Interviewer: How does a nanobody grip a site where greasy and aromatic side chains lie among charged loops? The target is a SnoaL-like domain from Streptococcus.

Target sequence: MTNLETLTLFFRAENQRDWKTCQKFLHTKIIWELHEQKVSIIHGIEDYLYKIQQAYRHNTVQFSRLHTFSTDENRIVTILKNDFSQLSCDIFEFENGLIVREYKYLL

Starting nanobody: EVQLVESGGGLVQPGRSLTLSCAASGFNIRTYIMGWYRQAPGKQRELVAAIASSIGKYADSVKGRFTISRDNAKNSIYLQMNSLRPEDTALYYCAAYRALGLGEDYWGQGTQVTVSS

Predicted complex (target, then binder):
């Protein structure tokens, strides 16, 4: 299964709030770096899953990919759009088929 | 210091209208999803309406009766509630959140709406 296929399944699970399936694609030492007004850094799969669940706790917001491209085998860059037309740039890095790092820039 | 302050609640008869206001301070609402939630006694808090980028979304139970709006210059959002029904009776909260990240969730203290004869 390619890293692109993995990412597609991860996004589908996220939109479905299927956190057990999301967990299968995450490296235990994942680092999640969020760039909004401040930079926030989340270390580890437990904190990643807690924080992403908190972000969706009070809403049913959905998102889709507008653009996707790979810079190399282990890095995929996406532009995402949610159903309020908010945009983000999300960069995913892979190690052995698992997501090991995510950068998210709110646009 | 971040604050969301609701106002405009009260006691009204069925079929009447109210406008709720929420003034935000300590952050800029422009980059947030802003929402109105309500909680009736003994029930879970539920989404009523949310707005971002001039796009409003509504719970099915209020579509066609309620309108959410925002004024970025006043850093405020509003809920126009028309054709009020007894089942709209609840404590109404203003909220701010970011759906795609760690953004802080902010909540107001709530304003009571009571729809009764």
């Amino acid at each position: 299964m390619t890293n692109l296929e993995t990412l597609t399944l991860f996004f589908r699970a996220e939109n479905q709030r299927d956190w057990k399936t999301c967990q299968k694609f995450l490296h235990t030492k994942i680092i999640w770096e969020l760039h909004e007004q401040k930079v926030s850094i989340i270390h580890g799969i437990e904190d990643y899953l807690y924080k992403i669940q908190q972000a969706y706790r009070h809403n049913t917001v959905q998102f889709s990919r507008l653009h996707t491209f790979s810079t190399d085998e282990n890095r995929i860059v996406t532009i995402l759009k949610n159903d309020f037309s908010q945009l983000s740039c999300d960069i995913f890095e892979f190690e052995n088929g698992l997501i090991v790092r995510e950068y998210k820039y709110l646009l | 210091e971040v604050q969301l302050v609701e106002s405009g609640g009260g006691l009204v008869q069925p079929g009447r209208s109210l406008t709720l206001s929420c003034a935000a301070s300590g952050f800029n609402i422009r980059t947030y999803i802003m929402g109105w939630y309500r909680q009736a006694p003994g029930k879970q808090r539920e989404l009523v309406a949310a707005i971002a980028s001039s796009i409003g979304k509504y719970a099915d139970s209020v579509k066609g009766r309620f309108t959410i709006s925002r004024d970025n210059a006043k850093n405020s959002i509003y809920l126009q509630m028309n054709s009020l029904r007894p089942e709209d009776t609840a404590l109404y909260y203003c909220a701010a959140y970011r759906a795609l990240g760690l953004g802080e969730d902010y909540w107001g203290q709530g304003t009571q709406v009571t729809v009764s004869s």

Designer: It has to cover the nonpolar surface while giving nearby polar groups partners. Every structure and binding effect discussed here is computed, not measured. With each chain numbered sequentially, the binder's CDR1 and CDR2 loops start around target Phe84, while CDR3 reaches across the target's strands, loops and a helix.

Interviewer: What comes of swapping in S53Y, A99S and L102M?

Designer: The predicted effect is neutral, so the starting design remains the incumbent. Binder Tyr53 rests against target Phe84, Ser85 and Gln86, Ser99 adds hydrogen bonds, and Met102 trades target Ile42 and Lys51 for Glu36, Lys104 and Leu106. The added contacts bring no net gain.

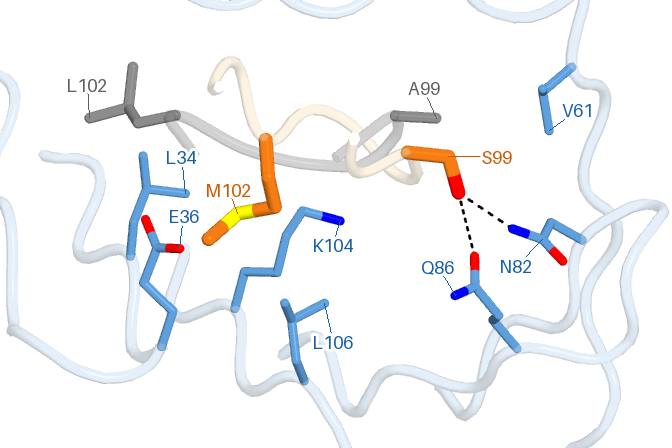
L102M and A99S, with old side chains gray, new ones orange and target residues, including Leu34, Asn82 and Gln86, blue. Each close-up shows one of several predicted models, with close polar atoms joined by dashes; the discussion ignores those that don't recur across predictions.

Interviewer: And T31S, A52Q and S53V?

Designer: That variant is a poorer predicted binder, with no reliable placement on the target. Binder Ala52 lies against target Phe84 in the incumbent, so glutamine might crowd it.

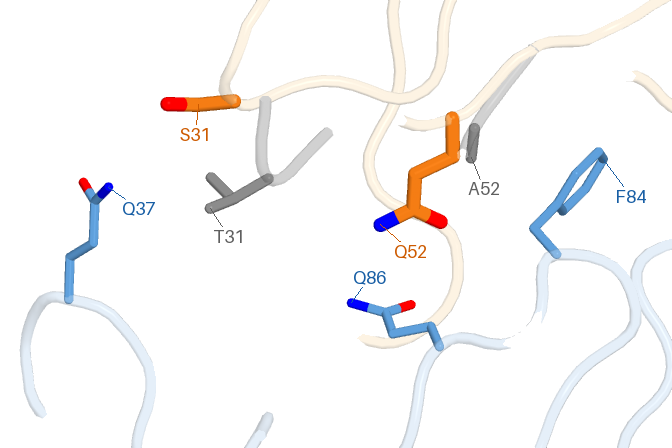
A52Q and T31S with target Gln37, Phe84 and Gln86.

Interviewer: What about L100M and G103D in CDR3?

Designer: The predicted effect is strongly positive, and both carry forward. Where binder Leu100 touches target Asn82, Met100 reaches Trp32, Ile52, Ala55, Tyr56 and Lys104, a largely nonpolar patch that plausibly suits its flexible chain. Binder Asp103 hydrogen-bonds to the target backbone at Gln37 and Lys38, despite the like charge of nearby Glu36. Either swap could drive the gain.

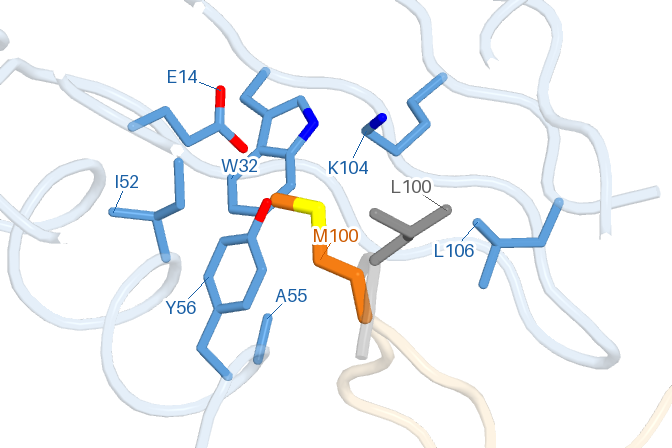
L100M with target Trp32, Ile52, Ala55, Tyr56 and Lys104.

Interviewer: How do T31S and G101F fare?

Designer: They give a much poorer predicted binder. Binder Phe101 meets target Glu36, Lys104 and Leu106, but glycine's backbone hydrogen bonds to target Ala55 and Arg57 disappear. The bulky ring may displace the loop.

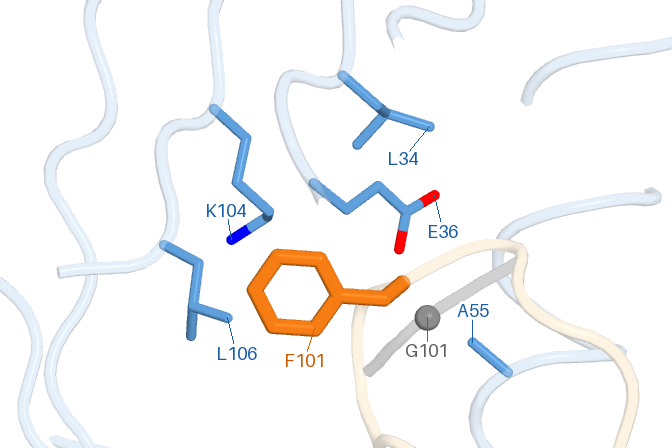
G101F with target Glu36, Ala55, Lys104 and Leu106.

Interviewer: A99P with M100L?

Designer: The predicted effect is strongly negative. Binder Pro99 keeps alanine's contact with target Val61, but Leu100 misses target Trp32 and Ala55. Branched leucine may fit less well than methionine, though proline could contribute.

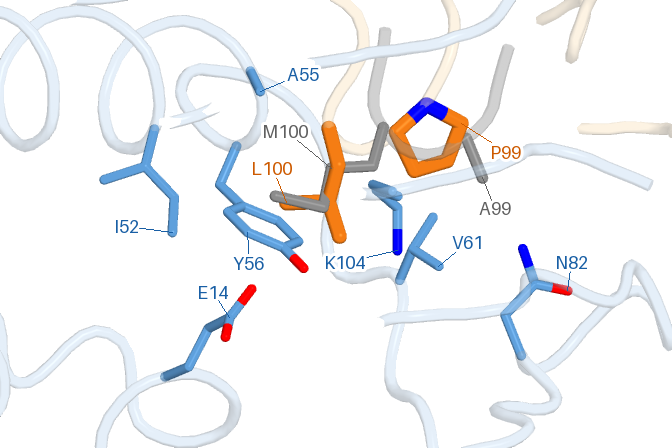
M100L and A99P with target Ile52, Tyr56 and Val61.

Interviewer: What do T31S, I55L and R98Q do?

Designer: They make a poorer predicted binder. Binder Leu55 and Gln98 still touch target Phe84 and Leu106, respectively. Binder Ser53 loses its hydrogen bond to the target backbone, but otherwise the contacts explain little.

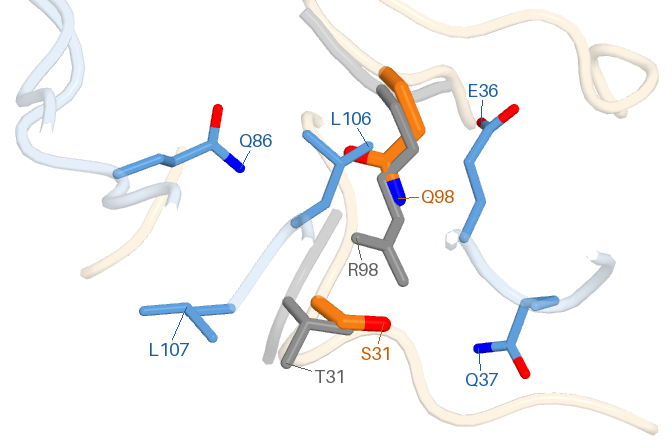
R98Q and T31S with target Gln37, Gln86 and Leu106.

Interviewer: And Y32N with Y97Q?

Designer: The predicted effect is sharply negative, and the pose is uncertain. In the incumbent, binder Tyr32 hydrogen-bonds to target Gln37 and Tyr97 leans on target His58. Smaller amides may lack the reach and surface of those rings.

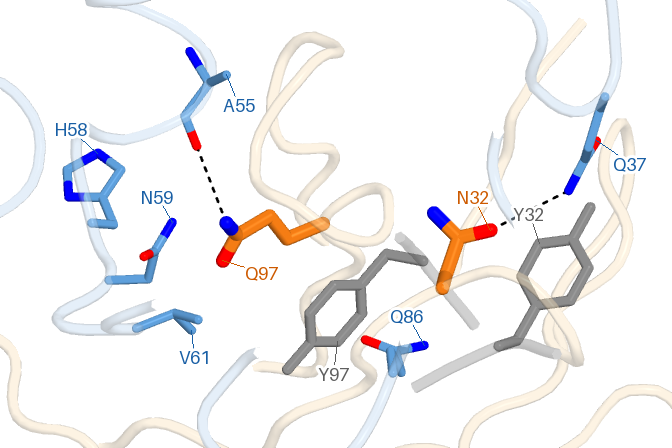
Y97Q and Y32N with target Gln37, His58 and Asn59.

Interviewer: How about Y97F, M100L and D105Y?

Designer: This is a poorer predicted binder. Binder Phe97 shifts from target His58 to Asn59, and Leu100 leaves methionine's patch for target Phe63. Binder Tyr105 makes new hydrogen bonds but cannot replace aspartate's salt bridge to target Arg57.

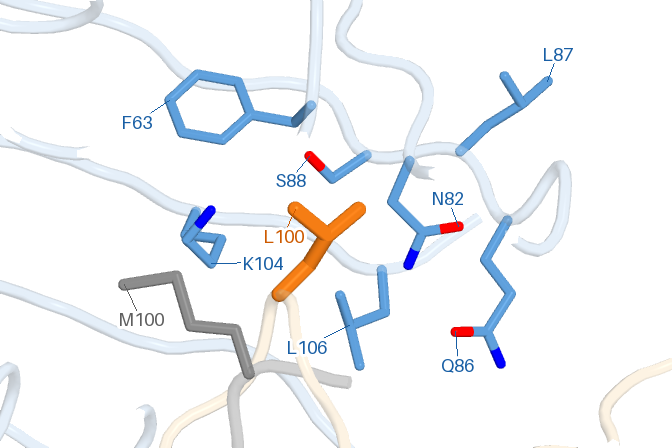
M100L with target Phe63, Asn82 and Lys104.

Interviewer: What about S53N and S54D in CDR2?

Designer: The predicted effect is positive, making this the incumbent. Binder Asn53 keeps serine's hydrogen bond to the target backbone at Phe84 and also reaches Ser85, plausibly because its amide extends further. Binder Asp54 has no consistent partner, but may still contribute.

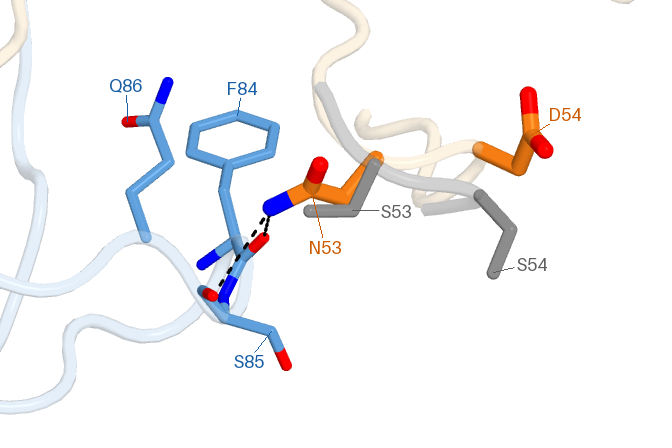
S53N and S54D with target Phe84, Ser85 and Gln86.

Interviewer: M100L with G101A?

Designer: Here the predicted effect is negative. Binder Leu100 retains target Tyr56 and Lys104 but loses Trp32, Ile52 and Ala55, while Ala101, like glycine, only grazes the target. Thinner nonpolar packing is a plausible cause.

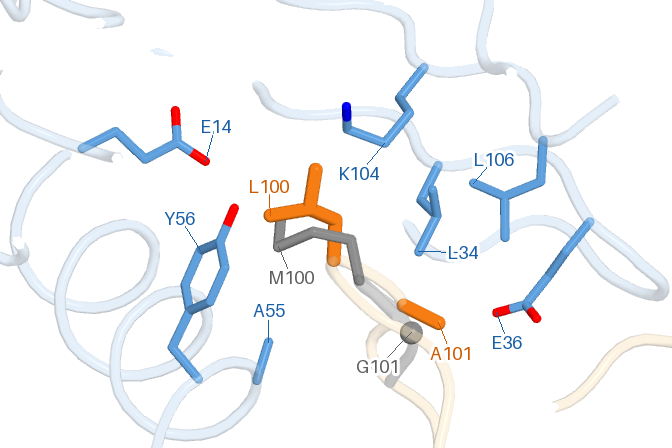
M100L and G101A with target Ala55, Tyr56 and Lys104.

Interviewer: What happens with I51M and K57Y?

Designer: The variant is a far poorer predicted binder. Binder position 51 hardly meets the target either way. Binder Tyr57 stays on target Phe84 but gives up lysine's salt bridge and packing with Asp83. Over in CDR3, Met100 also loses target Trp32 and Ala55.

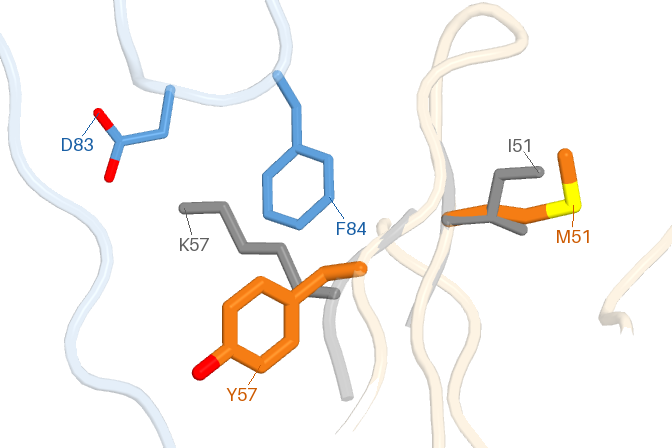
K57Y and I51M with target Asp83 and Phe84.

Interviewer: And G101F with D103Y?

Designer: Their predicted effect is negative. Binder Phe101 gains packing around target Leu34 and Leu106, but Tyr103 lacks aspartate's hydrogen bonds to target Glu36 and Gln37. Extra aromatic surface apparently fails to repay the losses.

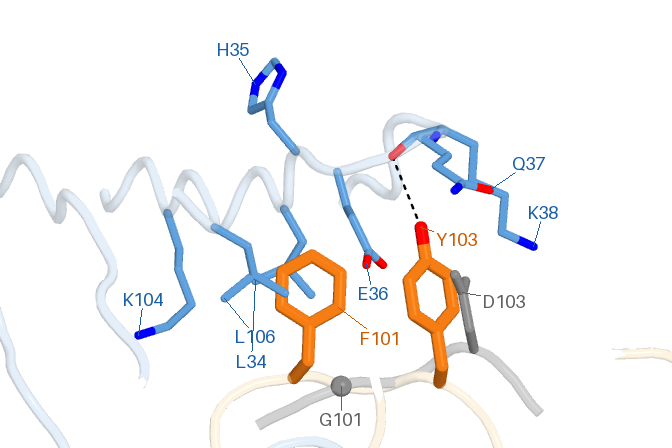
D103Y and G101F with target Leu34, Glu36, Gln37 and Lys38.

Interviewer: How do A52V and K57H turn out?

Designer: They yield a much poorer predicted binder whose placement cannot be trusted. Binder Ala52 and Lys57 both border target Phe84 in the incumbent, where a branch and a rigid ring may fit badly.

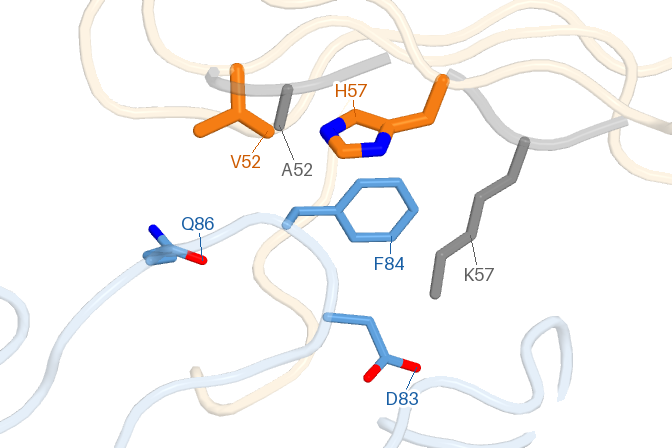
K57H and A52V with target Asp83, Phe84 and Gln86.

Interviewer: I33L, D105G and Y106M?

Designer: The predicted effect is heavily negative. Binder Leu33 keeps target Phe84, and position 106 has little contact to lose. Binder Gly105 forfeits aspartate's bonds to target Arg57 and His58, and its flexibility may loosen CDR3, where Ala99 and Met100 also shed contacts.

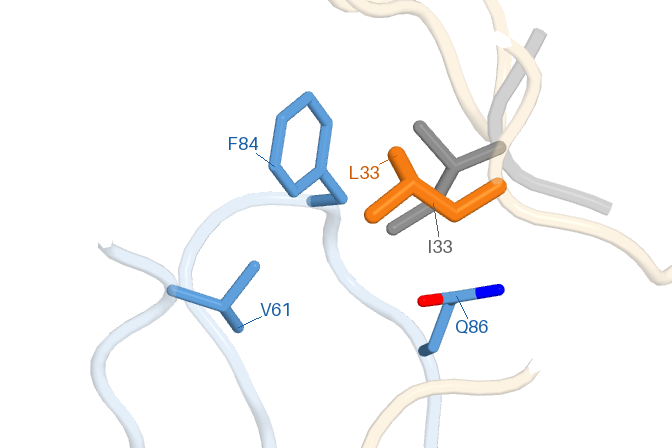
I33L with target Val61, Phe84 and Gln86.

Interviewer: What of A99G, D103I and D105G?

Designer: A far poorer predicted binder results. Binder Gly99 lets go of target Asn59 and Val61, and Gly105 of target Arg57 and His58. Binder Ile103 touches target Glu36 without aspartate's hydrogen bonds. The loop probably loses too many anchors at once.

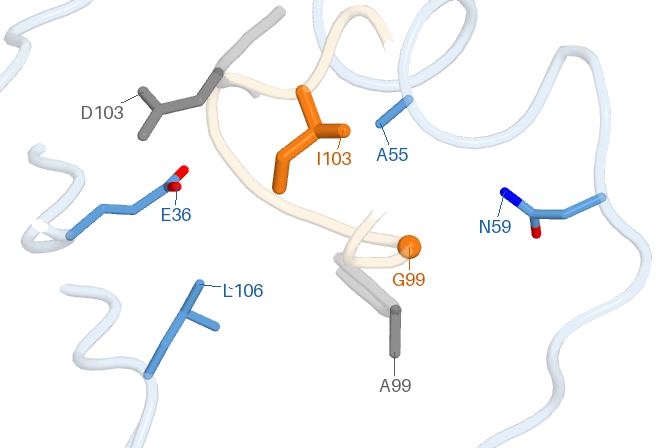
D103I and A99G, with the old binder overlaid on the new pose, beside target Glu36, Ala55 and Asn59.

Interviewer: And R98L with D105Y?

Designer: The predicted effect is negative. Binder Leu98 keeps target Leu106 and adds Glu36. Binder Tyr105 stays against target His58 and hydrogen-bonds to Asn59, but loses the salt bridge to Arg57, which again suggests that the charge helps.

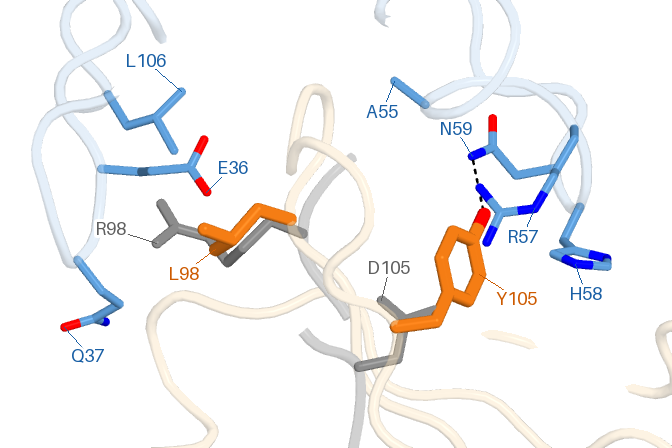
D105Y and R98L with target Glu36, Arg57, His58 and Asn59.

Interviewer: How about N53H, D103Y and D105H?

Designer: That makes a much poorer predicted binder. All three trade polar bonds for packing: His53 against target Ser85, Tyr103 against target Leu34, Ile42 and Lys51, and His105 against target Ala55. Binder Met100 also loses much of its patch, so the rings may be rearranging CDR3.

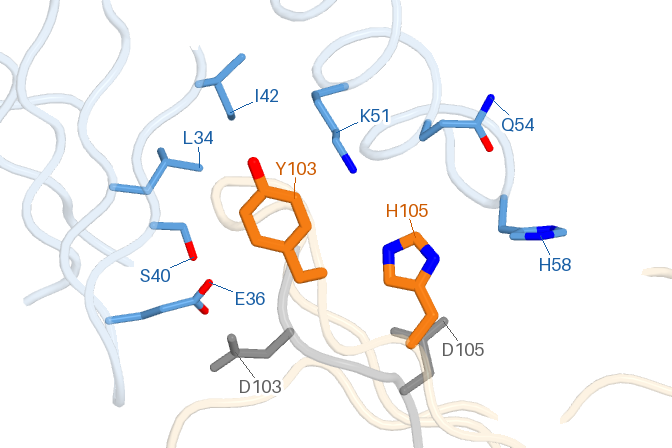
D103Y and D105H with target Leu34, Ile42, Lys51 and His58.

Interviewer: What do N28D, A99P and G101A do?

Designer: They give a far better predicted binder, which becomes the incumbent. Binder Pro99 loses alanine's backbone hydrogen bond to target Asn59 but adds Ala55 and Tyr56 to its contact with Val61, and its ring may steady the loop. Binder Ala101 only brushes the target, Asp28 has no consistent partner, and Arg98 gains a salt bridge to target Glu36. A99P and G101A each appear earlier in losing variants alongside M100L, so context seems to matter, and no single swap can take the credit.

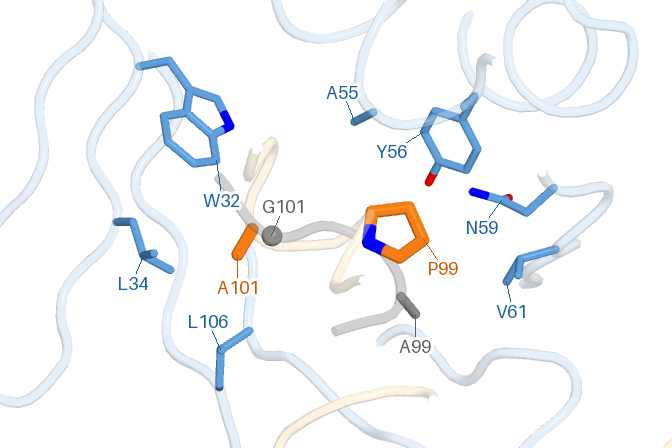
A99P and G101A with target Trp32, Ala55, Tyr56 and Val61.

Interviewer: Which design comes out best overall?

Designer: That one, a far better predicted binder than the start. It carries N28D, S53N, S54D, A99P, L100M, G101A and G103D.

Final nanobody: EVQLVESGGGLVQPGRSLTLSCAASGFDIRTYIMGWYRQAPGKQRELVAAIANDIGKYADSVKGRFTISRDNAKNSIYLQMNSLRPEDTALYYCAAYRPMALDEDYWGQGTQVTVSS

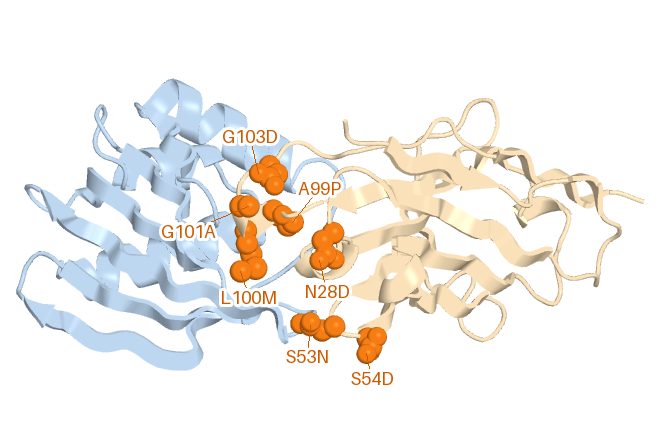
The final complex, with the target pale blue, the binder pale orange and side chains that differ from the start as orange spheres.

Interviewer: So what does this target want from a binder?

Designer: The predictions favor a close collar around target Phe84, formed by binder Ile33, Ile55, Lys57 and the small Ala50 and Ala52, with Asn53 bonding to the target backbone. Lys57 ends without its salt bridge, so its long, flexible chain may matter as much as its charge. The framework aromatics Tyr37 and Trp107 cover target His58.

In CDR3, they favor a positive Arg98 opposite target Glu36, compact Pro99, flexible Met100, a small residue at 101 and nonpolar Leu102. Partners can shift: Met100 ends against target Gln86, Leu87, Ser88 and Leu106, while Leu102 covers target Trp32, Ile42, Tyr48 and Ile52. Aspartates at binder 103 and 105 also look worth keeping, though neither is among the final pose's main contacts.

The predictions disfavor variants that return leucine to binder position 100, put phenylalanine at 101, enlarge Ala52, replace Lys57 with a ring, or remove Tyr32 and Tyr97. Each of those swaps comes bundled with others, so the individual preferences remain inferences.